How does a binder hold on to a surface where acidic side chains sit right beside nonpolar ones? Burying a carboxylate costs water contacts that need replacing, while hydrocarbon favors a close, dry fit. This site on the ATP-dependent Clp protease adapter protein ClpS, from a Deltaproteobacteria bacterium, presents both across a helix and its neighboring strands.

The target sequence is: MADQTTFKPKTQTKTQLKHPKQYQVLLHNDDFTPREFVVHVLEVVFHKGQEISIQIMWQAHQHGVAVVGSYSLQEAETKVDKVHDMAQHEGYPLMFSLREL

The starting binder, a 120-residue nanobody, is: QVQLQESGGGLVQAGGSLRLSCAASGSLSRFPNLGWYRQAPGKEREFVAGITFDGITNYADSVKGRFTISRDNDTVYLQMNSLKPEDTAVYYCAANHLVDAWEVEDMRYWGQGTQVTVSS

Backbone model:
């Protein structure tokens, strides 16, 4: 069992960092979402070229997860919300997540 | 737009049990993290239990051994056993997109809450 998660990391806001925090967008594999749909959302939401989108899709298939790109929190959340809305419209369980860098 | 809705709250005597459910307006499969939080009158909202998309669970020390979180694609549950008056609170379902982030401030989506009242 993992340890309790009520620990709050010390968040010091007295000094702004020189650059805003960046977040990786992660694509997760699943057994239901068509490959062409995954490629499509990578192209239209994340603006990846077709060849790169296919590579990312196969990385997720092979490894369970693939890095899509890095963005500010606001941009990453907006893109993830968009792709999740598109997947929901089609009935797919496609999941993207974020990881702080 | 994701909306979360809790159900299953109510009045129960100390030592009793309740099961909370949380449903989303869409599938819960989009969320890497789902959790239960609670807020007693006059206190800060606090973490109760969390579950990752791959089934790893975490619990606040105050509820370990008494509460069990579980999920399916449509619903997350909180089984609450051996309830104490100190468990009286509004219970909230919450979700985010961030891996390994369980602070109240990290949660992006919240339900409206369901009242749990445990009488002596």
């Amino acid at each position: 069992m993992a340890d309790q998660t009520t620990f709050k990391p010390k968040t010091q806001t007295k000094t702004q960092l020189k650059h805003p925090k960046q977040y990786q967008v992660l694509l997760h594999n699943d057994d239901f979402t068509p490959r062409e749909f995954v490629v499509h959302v990578l192209e239209v939401v994340f603006h990846k070229g077709q060849e790169i989108s296919i590579q990312i899709m196969w990385q997720a298939h092979q490894h369970g997860v693939a890095v899509v790109g890095s963005y500010s929190l606001q941009e990453a959340e907006t893109k993830v919300d968009k792709v999740h809305d598109m997947a929901q419209h089609e009935g797919y369980p496609l999941m993207f997540s974020l990881r702080e860098l | 737009q994701v909306q979360l809705q809790e159900s299953g709250g109510g009045l129960v005597q100390a030592g009793g049990s309740l099961r909370l459910s949380c449903a989303a307006s869409g599938s819960l499969s989009r969320f890497p993290n789902l959790g239960w939080y609670r807020q007693a009158p006059g206190k800060e909202r606090e973490f109760v239990a969390g579950i990752t998309f791959d089934g790893i669970t975490n619990y606040a020390d105050s509820v370990k051994g008494r509460f069990t979180i579980s999920r399916d694609n449509d619903t997350v549950y909180l089984q609450m056993n051996s309830l104490k008056p100190e468990d009286t609170a509004v219970y909230y379902c919450a979700a985010n997109h961030l891996v390994d982030a369980w602070e109240v401030e990290d949660m992006r989506y919240w339900g409206q809450g369901t009242q749990v009242t445990v009488s002596s």

Numbering runs sequentially along each chain and follows no antibody scheme. All structures and outcomes here are computed, and none has been tested by experiment.

At the start, CDR1 places Arg30 against the target's helix and Pro32 on a strand, near Phe53 of CDR2. In CDR3, His97 and Val99 form backbone hydrogen bonds with target Leu98, while Arg108 and Tyr109 meet the helix. Every round mutates the template, meaning the best binder so far.

What happens with F53T/R108I, given that Phe53 rests on target His28 and Met95, and Arg108 forms salt bridges with target Glu77 and Asp81? Predicted affinity is far lower, and the binder can no longer be placed reliably. Losing either the aromatic cover or the positive charge could be responsible.

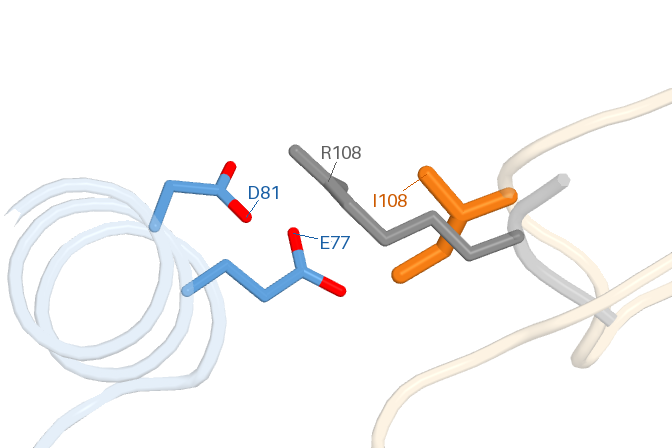
R108I is shown near target Glu77 and Asp81, with the old side chain gray, the new one orange and target residues blue. Here and below, any dashes link polar atoms that lie close in one sampled model; the text counts only contacts that most of the models share.

How does P32D/Y59R fare? Pro32 lies against target Met95 and Ser97, whereas Tyr59 has no lasting contact. The variant ranks far lower and yields no trustworthy binding geometry. A carboxylate probably suits the methionine surface poorly compared with proline's nonpolar ring, though Y59R may contribute.

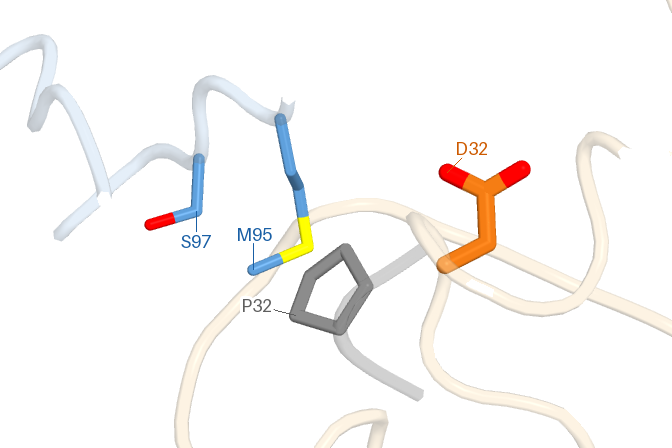
P32D is laid onto the earlier pose beside target Met95 and Ser97.

What does R30T do on its own? Arg30 leans on target His84, pairs with Asp85 and hydrogen bonds to Gln88. The modelled interaction gets weaker. Thr30 still touches target His84 and Gln88, but the salt bridge and hydrogen bond are gone, suggesting that arginine's reach and charge matter here.

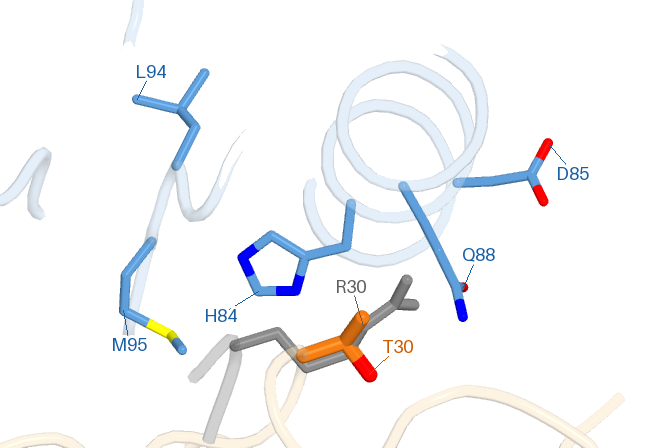
R30T appears with target His84, Asp85 and Gln88.

Where does I56T/R108Y land, changing the noncontacting Ile56 and the arginine that pairs with target Glu77 and Asp81? It ranks lower than the template. The binder shifts, Tyr108 settles on target Leu73, and binder Val99 leaves target Arg99. The new packing apparently does not repay the lost salt bridges.

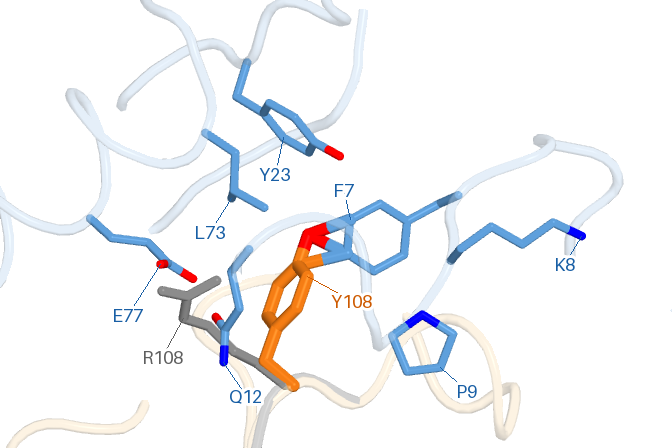
R108Y is shown near target Leu73 and Glu77, with the old binder laid onto the new pose.

Does E105D, which shortens a CDR3 side chain with no stable target contact, make a difference? Predicted affinity is about the same, and the template stays. Although the pose moves, Asp105 also finds no partner, which may explain the indifference.

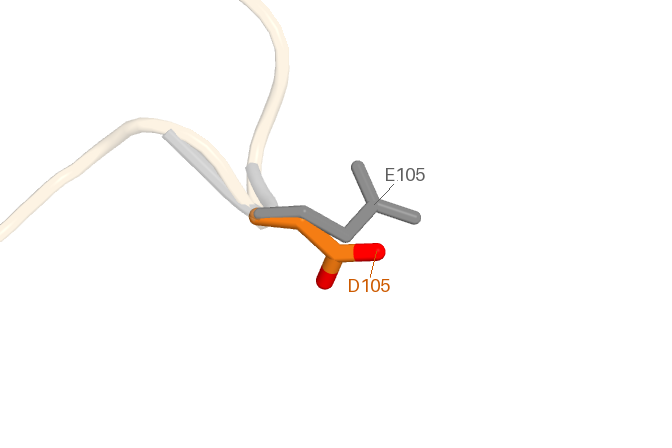
E105D is shown with the old binder laid onto the new pose and no target residue close enough to draw.

What is the net effect of S29D/F53G/H97Y/L98R? Ser29 grazes target Pro93 and Met95, and Phe53 covers target His28 and Met95. His97 touches target Val80 and Leu98 and hydrogen bonds to Asp81, while the binder's Leu98 meets target Tyr23 and Leu98.

The ranking is essentially unchanged, so none of these mutations is kept. Asp29 rests on target Pro93, Gly53 loses contact, and Arg98 retains its neighbors while adding a hydrogen bond to target Tyr23. Tyr97 extends its packing to target Asp81 and His84. Gains in CDR3 may be offsetting the missing ring at 53.

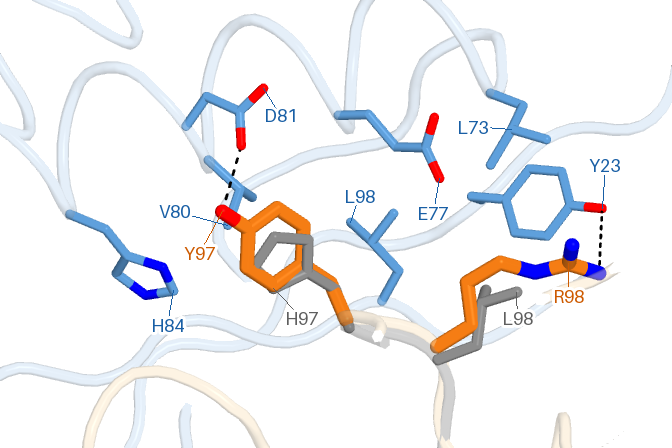
H97Y and L98R are drawn with target Tyr23, Val80, Asp81, His84 and Leu98.

What follows from F31N/F53L, where Phe31 only brushes target Met95 and Phe53 sits on His28 and Met95? The pair is predicted to diminish binding sharply, and no dependable pose emerges. Leucine may be a poor substitute for a flat ring, or Phe31 may support the shape of CDR1. This round cannot separate the two.

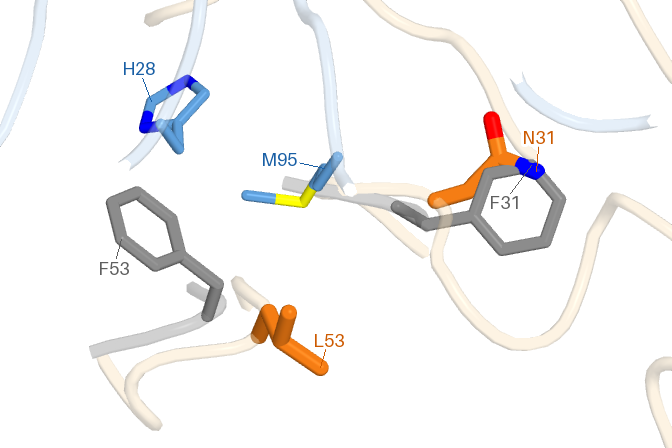
F53L and F31N are shown with target His28 and Met95.

How does the binder respond to A101H/Y109F? Ala101 makes no persistent contact, and Tyr109 hydrogen bonds to target Asp81. The modelled interaction gets stronger, and this variant becomes the template. His101 lies against target Glu100 and hydrogen bonds to it. Phe109 disengages, binder His97 loses its bond to target Asp81, and binder Val99 leaves target Arg99. The new partner for Glu100 plausibly outweighs these losses, although neither mutation is tested alone.

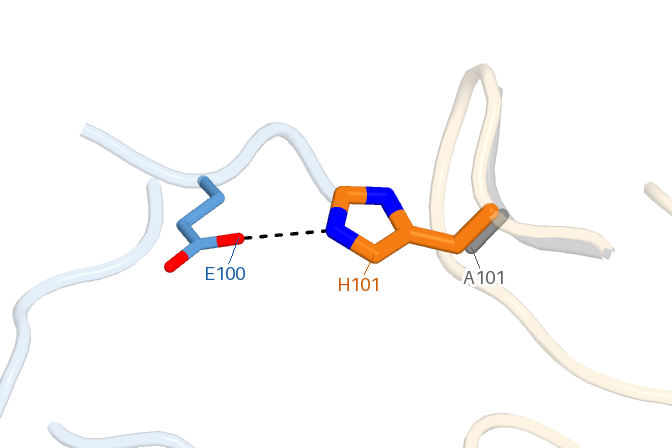
A101H is pictured beside target Glu100.

What about S29H/F31L/L98D/R108H? Here Ser29 is free of the target and Phe31 skims its Met95. Binder Leu98 contacts target Tyr23 and Leu98, and Arg108 pairs with target Glu77 and Asp81.

Predicted affinity is much lower. Little changes at 29 and 31, but Asp98 sits near the like charge of target Glu100, and His108 offers only a hydrogen bond to target Glu77. Binder Val99 and His101 lose their hydrogen bonds to the target. Repulsion and lost salt bridges are the likely causes.

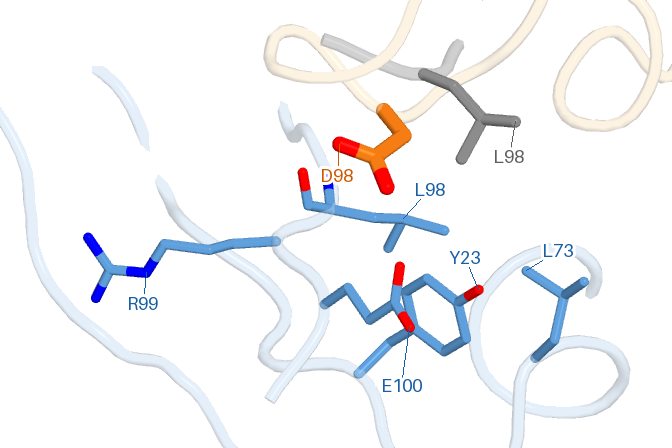
L98D is shown among target Tyr23, Leu98, Arg99 and Glu100.

What does R108Y do alone, while Arg108 still bridges target Glu77 and Asp81? It ranks far lower. Tyr108 merely rests against Glu77, and a neutral ring seems unable to replace a cation that serves both acids.

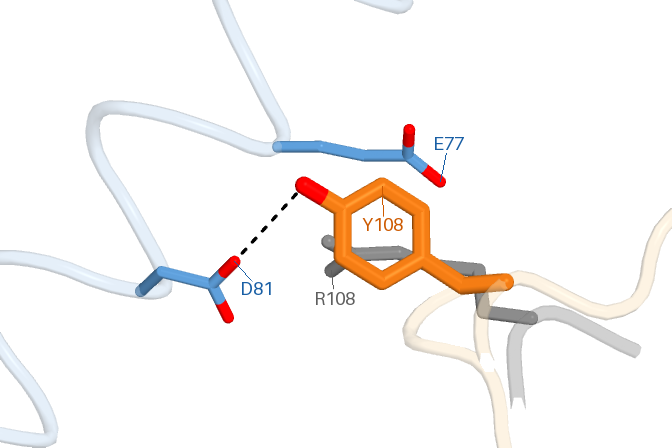
R108Y appears beside target Glu77 and Asp81.

How does N33D/I56S/H97Y/F109Y compare? Of the old residues, only His97 steadily engages the target, touching Val80 and Leu98 and bonding to the latter's backbone. The combination is predicted to boost binding and is adopted as the template.

Tyr97 keeps those contacts, spreads onto target Asp81 and His84, and hydrogen bonds to Asp81. Asp33 and Ser56 stay off the target, and Tyr109 just reaches Asp81. As the pose adjusts, binder Arg30 gains a salt bridge to Asp81 and a bond to its backbone, Arg108 gives up its own bridge to that acid, and binder Leu98 picks up target Arg99. The broader ring at 97 is an attractive explanation, but the credit belongs to the set.

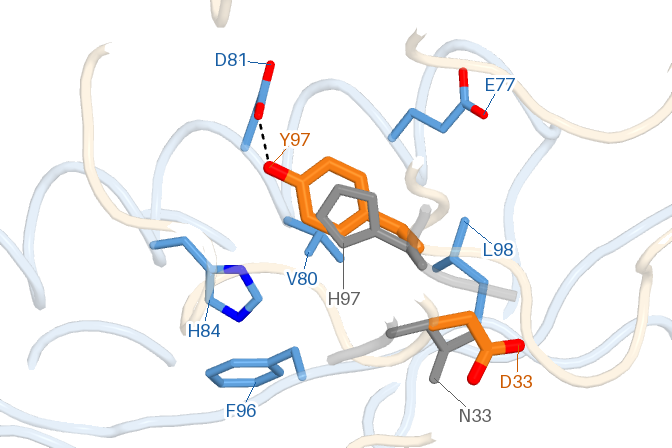
H97Y and N33D are drawn with target Val80, Asp81, His84 and Leu98.

What comes of S27K/P32L/F53H/N58T? Ser27 has a backbone hydrogen bond to target Gln88, Pro32 and Phe53 share target Met95, and Asn58 has no regular partner. The modelled interaction becomes far weaker, with no credible placement of the binder. Disturbed packing around Met95 would fit earlier rounds, though any of these mutations could contribute.

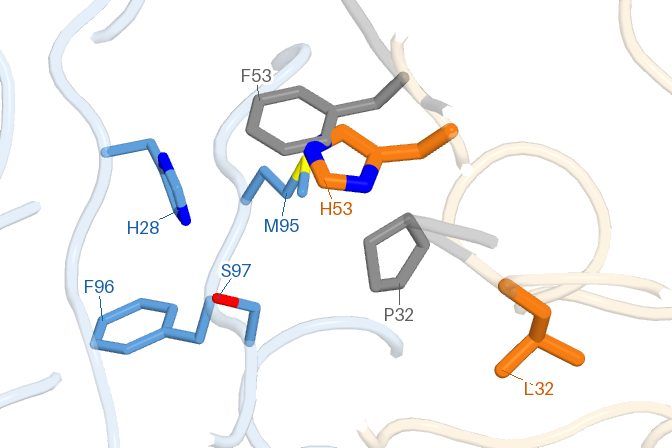
F53H and P32L are shown with target His28, Met95 and Ser97.

How does Y97R fare, putting a cation where tyrosine spans target Val80, Asp81, His84 and Leu98? It ranks much lower. Arg97 forms a salt bridge with Asp81 and keeps its hold on target Leu98, but the packing along the helix disappears. The binder moves, and its Arg30 and Arg108 lose some contacts too. Broad aromatic coverage appears to be worth more here than a charge pair.

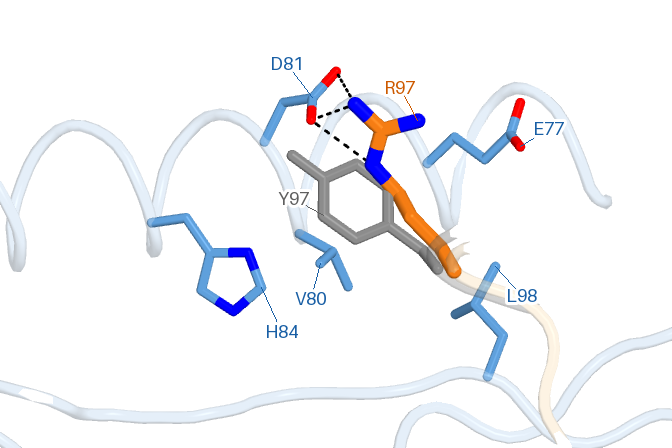
Y97R is pictured with target Val80, Asp81, His84 and Leu98.

What is the effect of S27A, at the serine with a backbone hydrogen bond to target Gln88? Predicted affinity is far lower. Ala27 touches Gln88 without that bond, and in the shifted pose binder Arg30 loses its links to target Asp81 and its backbone bond to His84. New contacts from binder Gln1, Val99 and Arg108 do not compensate. The serine hydroxyl may help arrange CDR1 so that Arg30 is well placed.

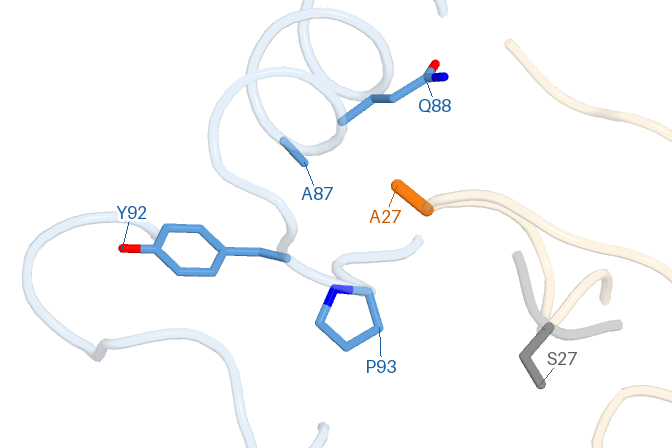
S27A is shown near target Gln88 and Pro93, with the old binder laid onto the new pose.

Does the charge reversal E103R matter, given that Glu103 has no sustained target contact? The modelled interaction is about as strong as before, and the template is retained. Arg103 is equally unengaged, so extra positive charge seems to offer little without a partner.

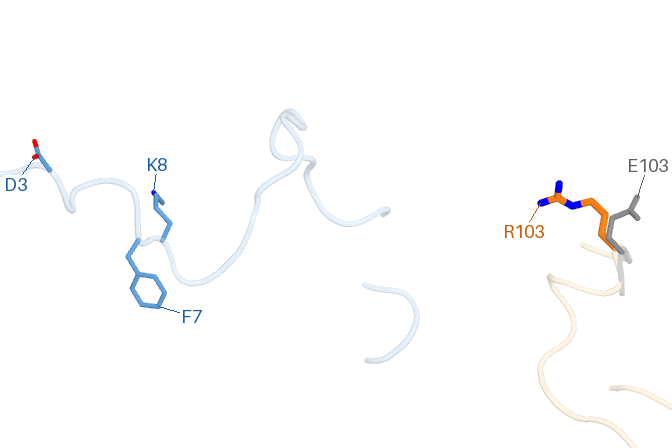
E103R appears with target Asp3, Phe7 and Lys8.

What does R108Y do in this template, where Arg108 lies against target Glu77 and forms a salt bridge with it? It ranks higher and is carried forward. The pose shifts, and Tyr108 lies across target Glu77 and Asp81, while binder Arg30 loses its packing on target Gln88.

Why does the same mutation rank lower in earlier rounds? There, removing Arg108 also removes a salt bridge to target Asp81. Now binder Arg30 and Tyr97 attend to that acid, so the arginine is probably cheaper to lose and the ring's packing can pay off.

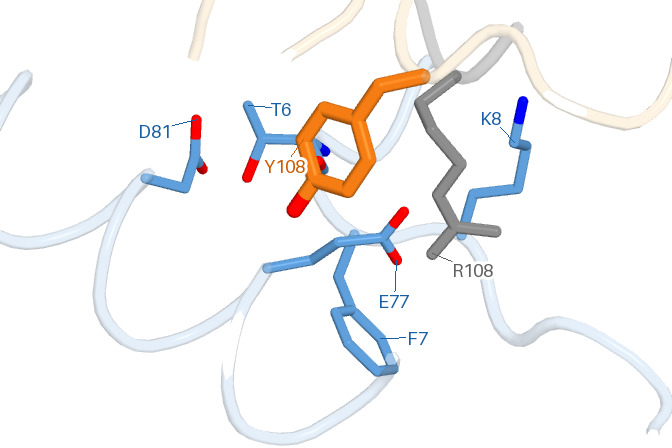
R108Y is shown near target Lys8, Glu77 and Asp81, with the old binder laid onto the new pose.

Where does P32F/Y97R/H101A/Y108R lead? Pro32 contacts target Met95 and Ser97, Tyr97 spans the helix and target Leu98, His101 bonds to target Glu100, and Tyr108 covers target Glu77 and Asp81. The set is predicted to diminish binding greatly. Phe32 and Ala101 make no stable contact, and binder Arg30 lets go of target Asp81 as the pose changes. Arg97 and Arg108 pair with target Asp81 and Glu77 respectively, but these salt bridges apparently cannot make up for the lost fit.

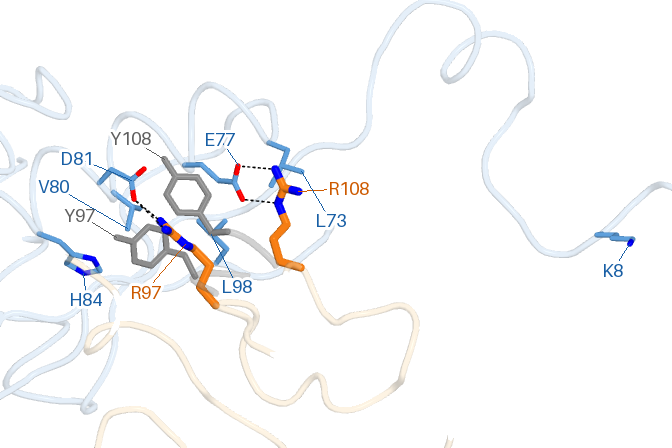
Y97R and Y108R are drawn with target Glu77, Val80, Asp81, His84 and Leu98.

The best design overall therefore carries N33D/I56S/H97Y/A101H/R108Y, with Tyr109 restored. It ranks far higher than the start, and its interface is predicted with confidence.

Its sequence is: QVQLQESGGGLVQAGGSLRLSCAASGSLSRFPDLGWYRQAPGKEREFVAGITFDGSTNYADSVKGRFTISRDNDTVYLQMNSLKPEDTAVYYCAANYLVDHWEVEDMYYWGQGTQVTVSS

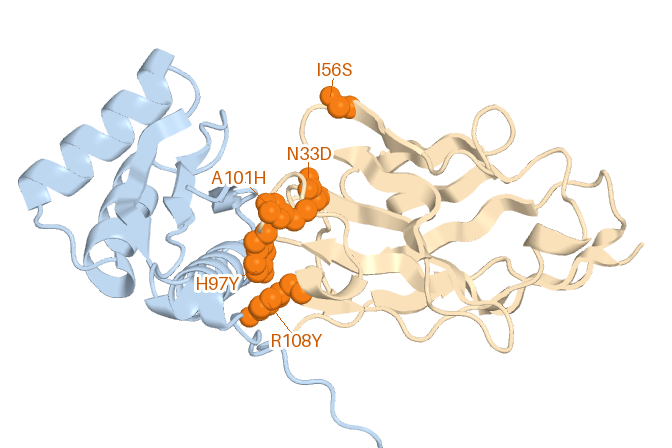
The final complex shows the target in pale blue and the binder in pale orange, with side chains that differ from the start as orange spheres.

What, then, does this target want from a binder? Along its helix, the predictions favor a long cation at binder position 30, where arginine reaches target Asp81, Asp85 and Gln88, and a tyrosine at 97 that covers target Val80 and His84 while hydrogen bonding to Asp81. Binder Tyr109 also bonds to that acid. Position 108 depends on context: arginine is favored while it bridges both target Glu77 and Asp81, and tyrosine once Arg30 has taken over Asp81.

On the strands, the predictions favor keeping binder Pro32 and the aromatic Phe53 around target Met95, although these are only changed alongside other residues. They also favor backbone pairing from binder positions 97 and 99 to target Leu98, a side chain at binder 98 that can pack against target Tyr23, and a hydrogen bond donor such as His101 facing target Glu100.

They disfavor shortening binder Arg30, replacing Ser27 with alanine, trading the ring at 97 for arginine and, more tentatively, placing acids at binder positions 32 or 98. Acidic as this site is, positive charge is expected to help only where it reaches a partner without sacrificing close packing.